# Editing an antibody Fv against a RelE/StbE-family toxin

The target was a RelE/StbE-family mRNA interferase, the toxin of a type II toxin-antitoxin system from the Patescibacteria group.

Target sequence: MKIAKSPSFKDSFEKRGNEKLKSALERRLKLFVDDPFHKWLHNHPLKGEYAGHRSINITGDYRAIYIPDGSGCAIFIEFGTHDQLYGK

Starting Fv: VH: EVQLVESGGGLVQPGGSLRLSCAASGFTINDYSMHWVRQAPGKGLEWVASINAYYDLTSYADSVKGRFTISADTSKNTAYLQMNSLRAEDTAVYYCARDNLVVLGRGRRRPKLVLDYWGQGTLVTVSS VL: DIQMTQSPSSLSASVGDRVTITCRASQSIDNYLAWYQQKPGKAPKLLIYSASSLQSGVPSRFSGSRSGTDFTLTISSLQPEDFATYYCQQTDLGPLTFGQGTKVEIK

A model of the two together, with the target as the first chain:
Amino acid sequence: MKIAKSPSFKDSFEKRGNEKLKSALERRLKLFVDDPFHKWLHNHPLKGEYAGHRSINITGDYRAIYIPDGSGCAIFIEFGTHDQLYGK
Amino acid sequence: EVQLVESGGGLVQPGGSLRLSCAASGFTINDYSMHWVRQAPGKGLEWVASINAYYDLTSYADSVKGRFTISADTSKNTAYLQMNSLRAEDTAVYYCARDNLVVLGRGRRRPKLVLDYWGQGTLVTVSS
Amino acid sequence: DIQMTQSPSSLSASVGDRVTITCRASQSIDNYLAWYQQKPGKAPKLLIYSASSLQSGVPSRFSGSRSGTDFTLTISSLQPEDFATYYCQQTDLGPLTFGQGTKVEIK
């Protein structure tokens, strides 16, 4: 599996991330590239206004949202906690 | 008006090479994922290769890996399929097709994830 | 890789008939499935996206539905222009895959 990070993903990580989260993200993205449906990722489709998007777990309450690209790749679009991604 | 026009097909011997072109108009190819899909005579559709030029991502079907190369020239608004080491089983009509808009940011719209525009195809015949 | 098993491979029908075509995915693909129509000598044309949404300009006699990993394309009243080959395609994660096609012929 190939991946890319969108500008919005990079912005959200700049706002919300730190060095520990960077290390966790790198480990989980390597796992995703090797096995996108590995059970530790909890890779699942989103519903409602995020239909067509998918989520994986990074660490703790942190998630990464991505969209499948037609080229067989995943485009990561946002990083944050459950409340940051879905709350108000 | 969105249009895709394939060219570069023809008769070639096994082991030969061809380069297919897909000229796009009515949209900018850097804004979309582009695909090549082929159809052998009397057979179904088979995905061949994809390119997301914005993220510089390419992918290939196992049947063509190492032999085919997809590329794009955004200044000419054209996608290409370089086909090397051609085999008889590569004989097909080759279509190019456009996918959804490349995701650049936080969108809340549901993506379609479909091939909404196709060219009319170009025939490649690999025969002795 | 996700396999799409399409059935039947062909069928014969008359104008006005209700026609049903099915695709089964080898694993869950949620609603990431498209249906295409292809007439002889022509490129495929998108009919249905996201399992059940009609593409712009497609007549309402076409409909799509999902039950688990089973997907159905229905033509409620077949018209002369509907004699064609129909393909499903999964658009979830991994390589794009098409069903084998269903040829709808004049009886």

The site centred on the target's I67–C73 stretch, a strand running into a loop. Around it lay the N-terminal strand and helix, a patch including F37, G52 and R54, and the acidic E78.

Binder residues are marked HC (heavy chain) or LC (light chain), and unmarked residues belong to the target. Numbering is sequential along each chain. All structures and binding effects here were computed, and none was measured.

## 1. HC L104->Y

HC L104, in CDR-H3, only grazed target S6, P7 and S8. Tyrosine yielded a binder predicted to grip the target less firmly than the baseline, here the starting design. The mutant could not be placed reliably on the target, so no contacts explained the loss, and the edit was dropped.

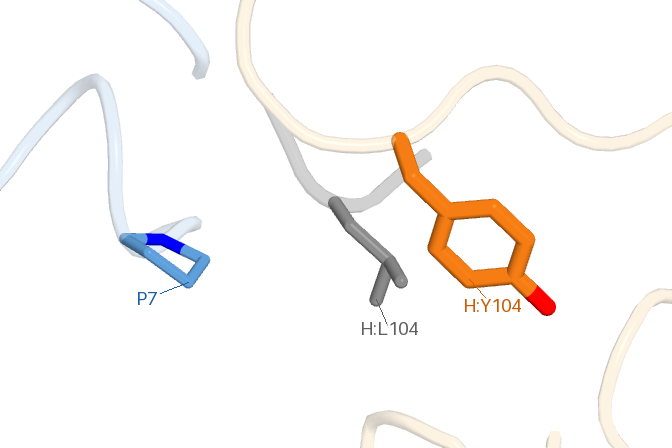
HC L104->Y beside target P7, with the old side chain gray, the new one orange and the target blue. The close-ups each come from a single predicted structure, whose polar contacts are dashed; the text goes by what most predictions agree on, which may be fewer bonds.

## 2. HC G105->R

HC G105, next along CDR-H3, lightly brushed target S8. Arginine was predicted to be a strongly affinity-reducing change and was discarded. No dependable bound structure emerged. The loop may have needed glycine's flexibility, or tolerated another positive charge poorly.

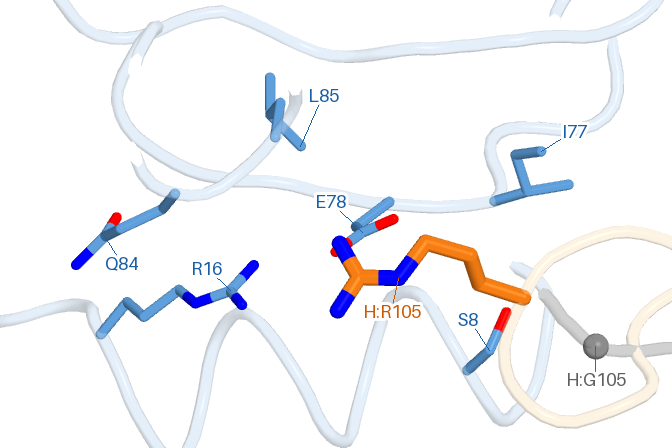
HC G105->R laid onto the baseline pose, with target S8, R16, I77, E78, Q84 and L85.

## 3. HC R106->N

HC R106, in CDR-H3, lay against target E78 and formed a salt bridge with it, while also sitting near the like-charged R16. The asparagine mutant's predicted affinity was far lower than that of the baseline, which was retained. Its binding geometry was uncertain, but a shorter, neutral side chain cannot form that salt bridge, a likely cause of the loss.

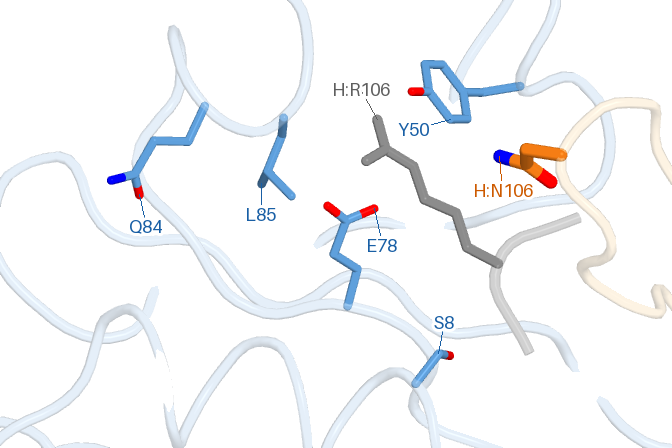
HC R106->N laid onto the baseline pose, with target S8, Y50, E78, Q84 and L85.

## 4. LC D92->L

LC D92, in CDR-L3, formed a salt bridge with target R54. Introducing leucine raised the predicted affinity, and this mutant became the baseline.

LC L92 packed against F37, R54 and P68. LC D30 took over the salt bridge to R54, and LC Y32 gained contact with R54 and P68, while LC L93 lost P68. Leucine probably suited this largely nonpolar patch, and giving up the charge may have cost little because another aspartate could pair with R54.

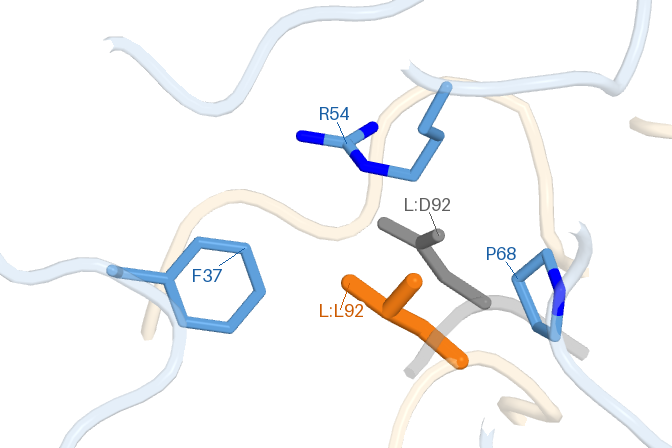
LC D92->L with target F37, R54 and P68.

## 5. LC T91->S

LC T91, also in CDR-L3, had no lasting contact with the target. Serine gave a binder expected to hold the target more firmly, and the edit was carried forward. LC S91 only skimmed P68, too little to explain the gain. Losing a methyl group may have let the loop settle differently.

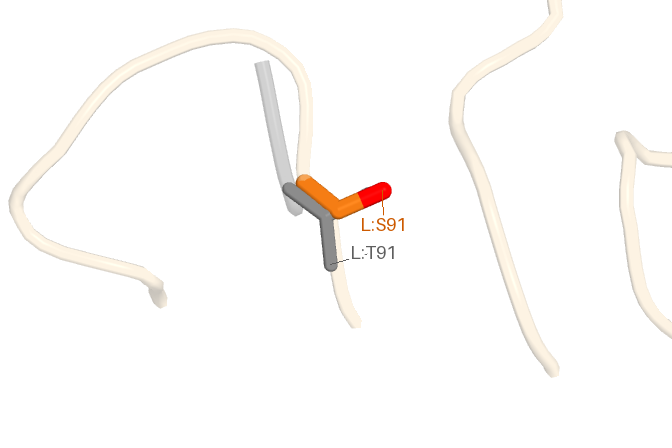
LC T91->S, with no target residue close enough to draw.

## 6. HC L104->W

HC L104 still sat at the fringe of target S6, P7 and S8. Tryptophan was modelled as a roughly affinity-neutral change and was not kept. Its ring reached I67 and I77, but HC V103 lost I67 and HC R106 lost a hydrogen bond to target Y50, among other shifts. Gains and losses plausibly cancelled.

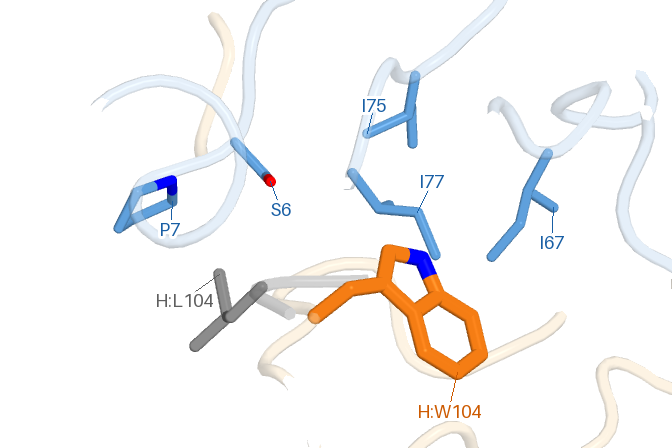
HC L104->W with target S6, P7, I67, I75 and I77.

## 7. HC D99->F

HC D99, at the base of CDR-H3, made only glancing contact with target G70. With phenylalanine, computed affinity was higher, and the edit joined both LC edits in the baseline.

The ring rested on D69 and G70. Nearby, HC S50 gained a hydrogen bond to S71, and HC L101 replaced HC V103 against I67. The benefit may have come from covering the target loop, from removing a negative charge near D69, or from both.

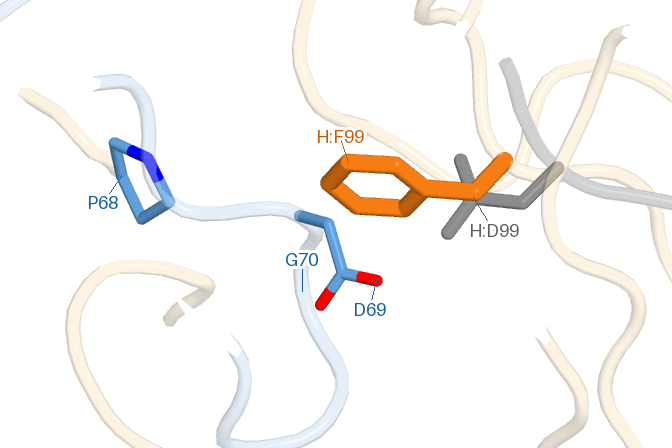
HC D99->F with target P68, D69 and G70.

## 8. HC L104->G

In the new baseline, HC L104 leaned on target P7. Introducing glycine left predicted affinity about the same, and the baseline stood. Contact with P7 became faint, while HC V103 picked up I75. The leucine side chain apparently contributed little that could not be replaced.

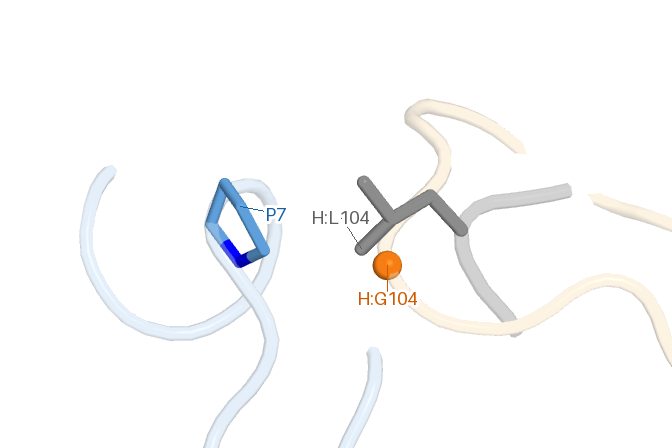
HC L104->G with target P7.

## 9. HC N30->S

HC N30, in CDR-H1, did not consistently touch the target. Serine yielded a binder predicted to grip about as firmly as the baseline and was not adopted. It made no stable contact either, as expected for a position outside the interface.

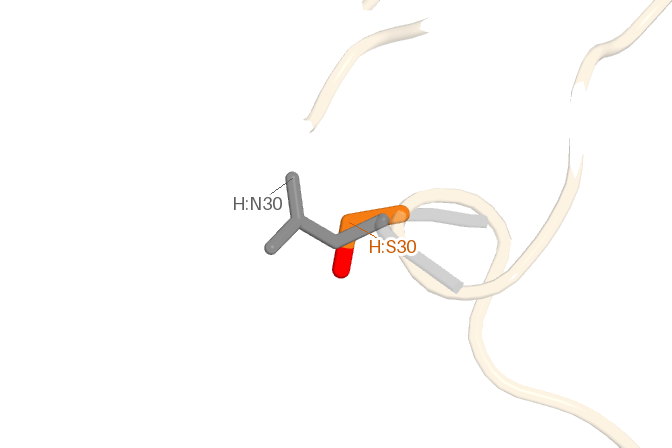
HC N30->S, with no target residue near enough to show.

## 10. HC D31->E

The neighbouring HC D31 also lacked a steady partner on the target. Glutamate was computed to be essentially affinity-neutral, so aspartate stayed. The longer side chain carried the same charge and still found nothing to engage.

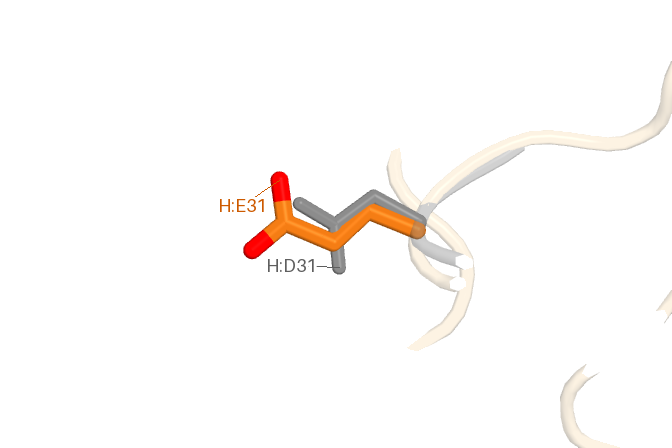
HC D31->E, with no target residue within drawing range.

## 11. HC S50->T

HC S50, in CDR-H2, hydrogen-bonded to target S71. The threonine mutant's predicted affinity was similar to the baseline's, and it was set aside. HC T50 packed against S71 without the hydrogen bond, and HC S59 lost its packing there. That particular bond therefore seemed replaceable.

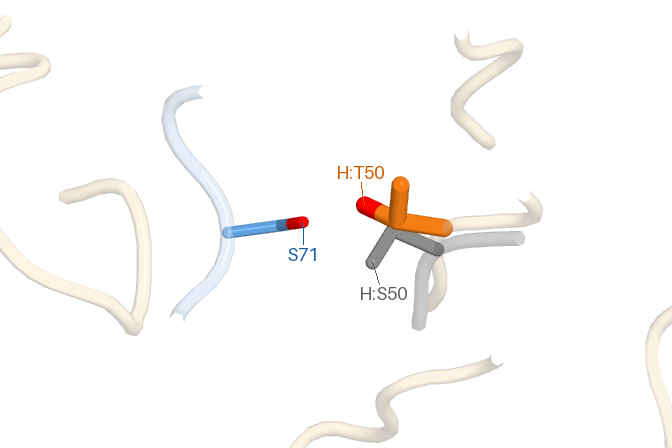
HC S50->T with target S71.

## 12. HC L101->A

HC L101, in CDR-H3, lay against target I67 and D69. Introducing alanine roughly preserved the modelled affinity, leaving the baseline unchanged. HC A101 scarcely reached I67, and HC P111 and HC L113 lost their packing on it too. New contacts may have compensated, including HC Y54 on P7 and a salt bridge from HC R108 to E49.

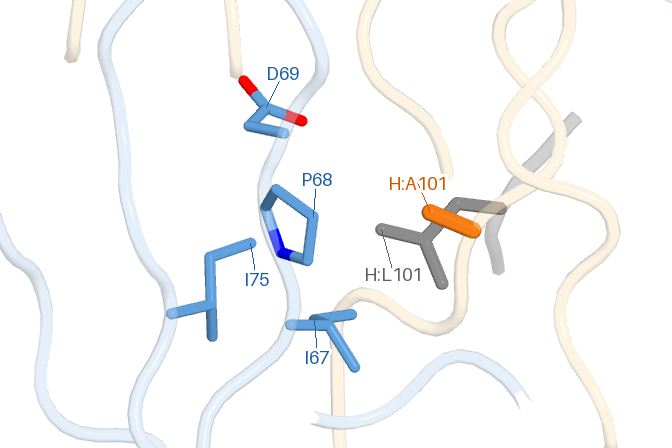
HC L101->A with target I67, P68, D69 and I75.

## 13. LC L96->V

LC L96, in CDR-L3, rested on target G70. Valine gave a binder expected to hold on about as firmly as the baseline and was not carried forward. It kept the packing and added a backbone-to-backbone hydrogen bond with G70. However, HC S50 lost its hydrogen bond to S71, suggesting a trade of contacts along the target loop.

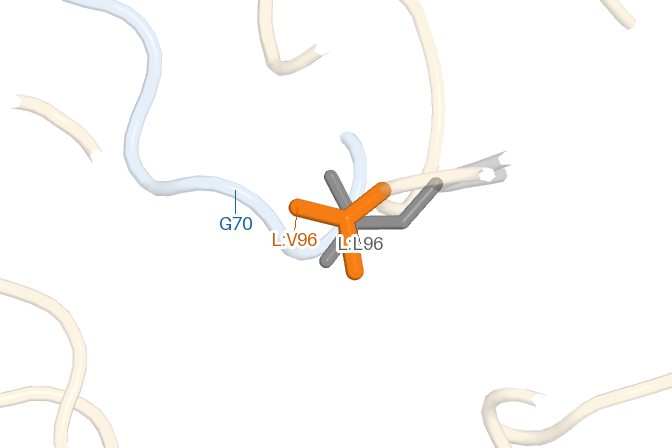
LC L96->V with target G70.

## 14. HC L101->Y

This edit put an aromatic ring where HC L101 contacted target I67 and D69. It was predicted to be about affinity-neutral, and leucine remained. HC Y101 packed only on I67, while HC R108 paired with E49 and HC P111 reached H53. With alanine also tolerated, size appeared to matter little here.

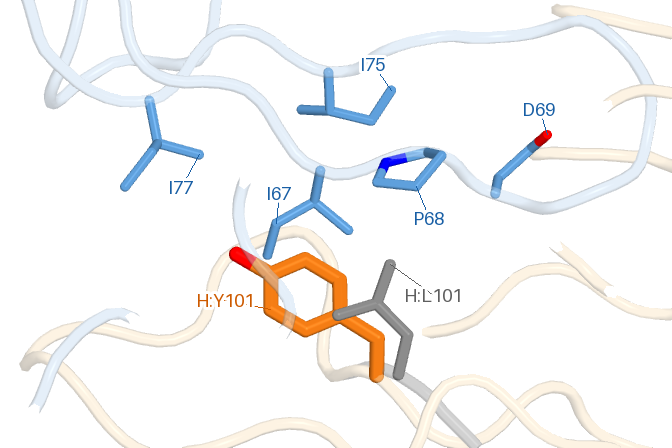
HC L101->Y with target I67, P68, D69, I75 and I77.

## 15. HC L104->Y

The edit from mutant 1 recurred on the current baseline, where HC L104 packed against target P7. Predicted affinity was similar, and the edit was not kept. Tyrosine merely brushed P7, and HC V103 gained I75. The contrast with mutant 1 suggested that the strengthened interface elsewhere made this position more forgiving.

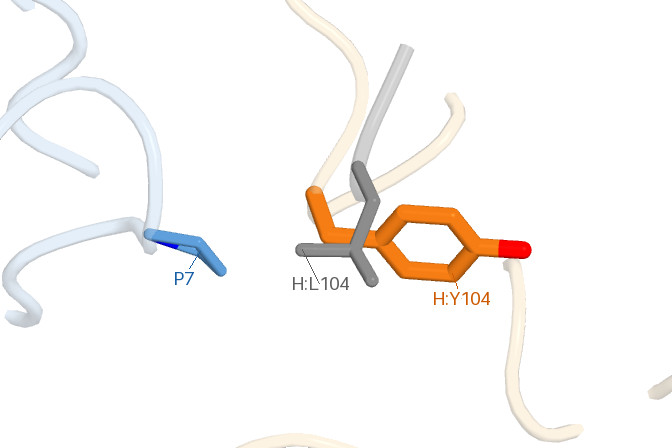
HC L104->Y with target P7.

## 16. LC L92->D

LC L92 packed against target F37 and R54, and this edit restored the starting aspartate. Introducing it sharply lowered the predicted affinity, so leucine was retained. LC D92 regained its salt bridge to R54, but LC D30 lost its own, and the leucine's packing disappeared. As in mutant 4, nonpolar contact seemed more valuable here than charge.

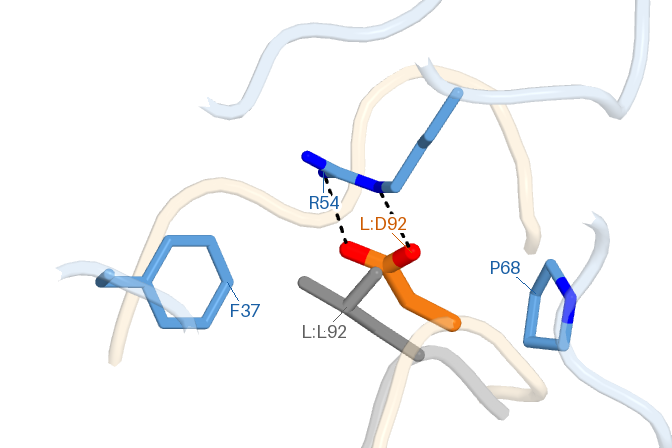
LC L92->D with target F37, R54 and P68.

## The resulting design

The best design was mutant 7, carrying LC D92->L + LC T91->S + HC D99->F. It was predicted to bind far better than the starting Fv, with a confidently modelled interface.

Final Fv: VH: EVQLVESGGGLVQPGGSLRLSCAASGFTINDYSMHWVRQAPGKGLEWVASINAYYDLTSYADSVKGRFTISADTSKNTAYLQMNSLRAEDTAVYYCARFNLVVLGRGRRRPKLVLDYWGQGTLVTVSS VL: DIQMTQSPSSLSASVGDRVTITCRASQSIDNYLAWYQQKPGKAPKLLIYSASSLQSGVPSRFSGSRSGTDFTLTISSLQPEDFATYYCQQSLLGPLTFGQGTKVEIK

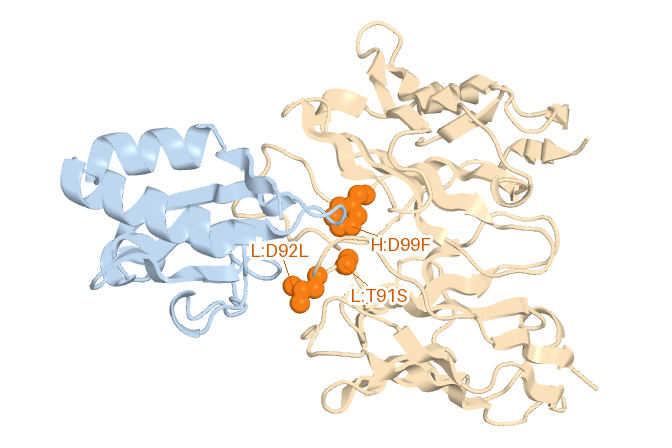
The final complex, with the target pale blue, the binder pale orange and the side chains that differ from the start as orange spheres.

## What this target wants from a binder

The predictions favored leucine at LC 92 against target F37 and R54, with LC D30 supplying the salt bridge and LC Y32 covering G52, R54 and P68. They also favored phenylalanine over aspartate at HC 99, facing D69 and G70, and arginine at HC 106, paired with E78. Serine was preferred to threonine at LC 91, for unclear reasons. HC N52 bonded to D69 and HC Y55 packed on A4, S6 and I75, but neither was tested by an edit.

The predictions argued against an aspartate at LC 92, an arginine in place of HC G105, and an asparagine in place of HC R106. The edits tried at HC 30, HC 31, HC 50, HC 101, HC 104 and LC 96 offered no predicted gain, even when they added contacts. Overall, the models favored nonpolar packing on the F37 patch and the D69–G70 loop, with charged partners kept for R54 and E78.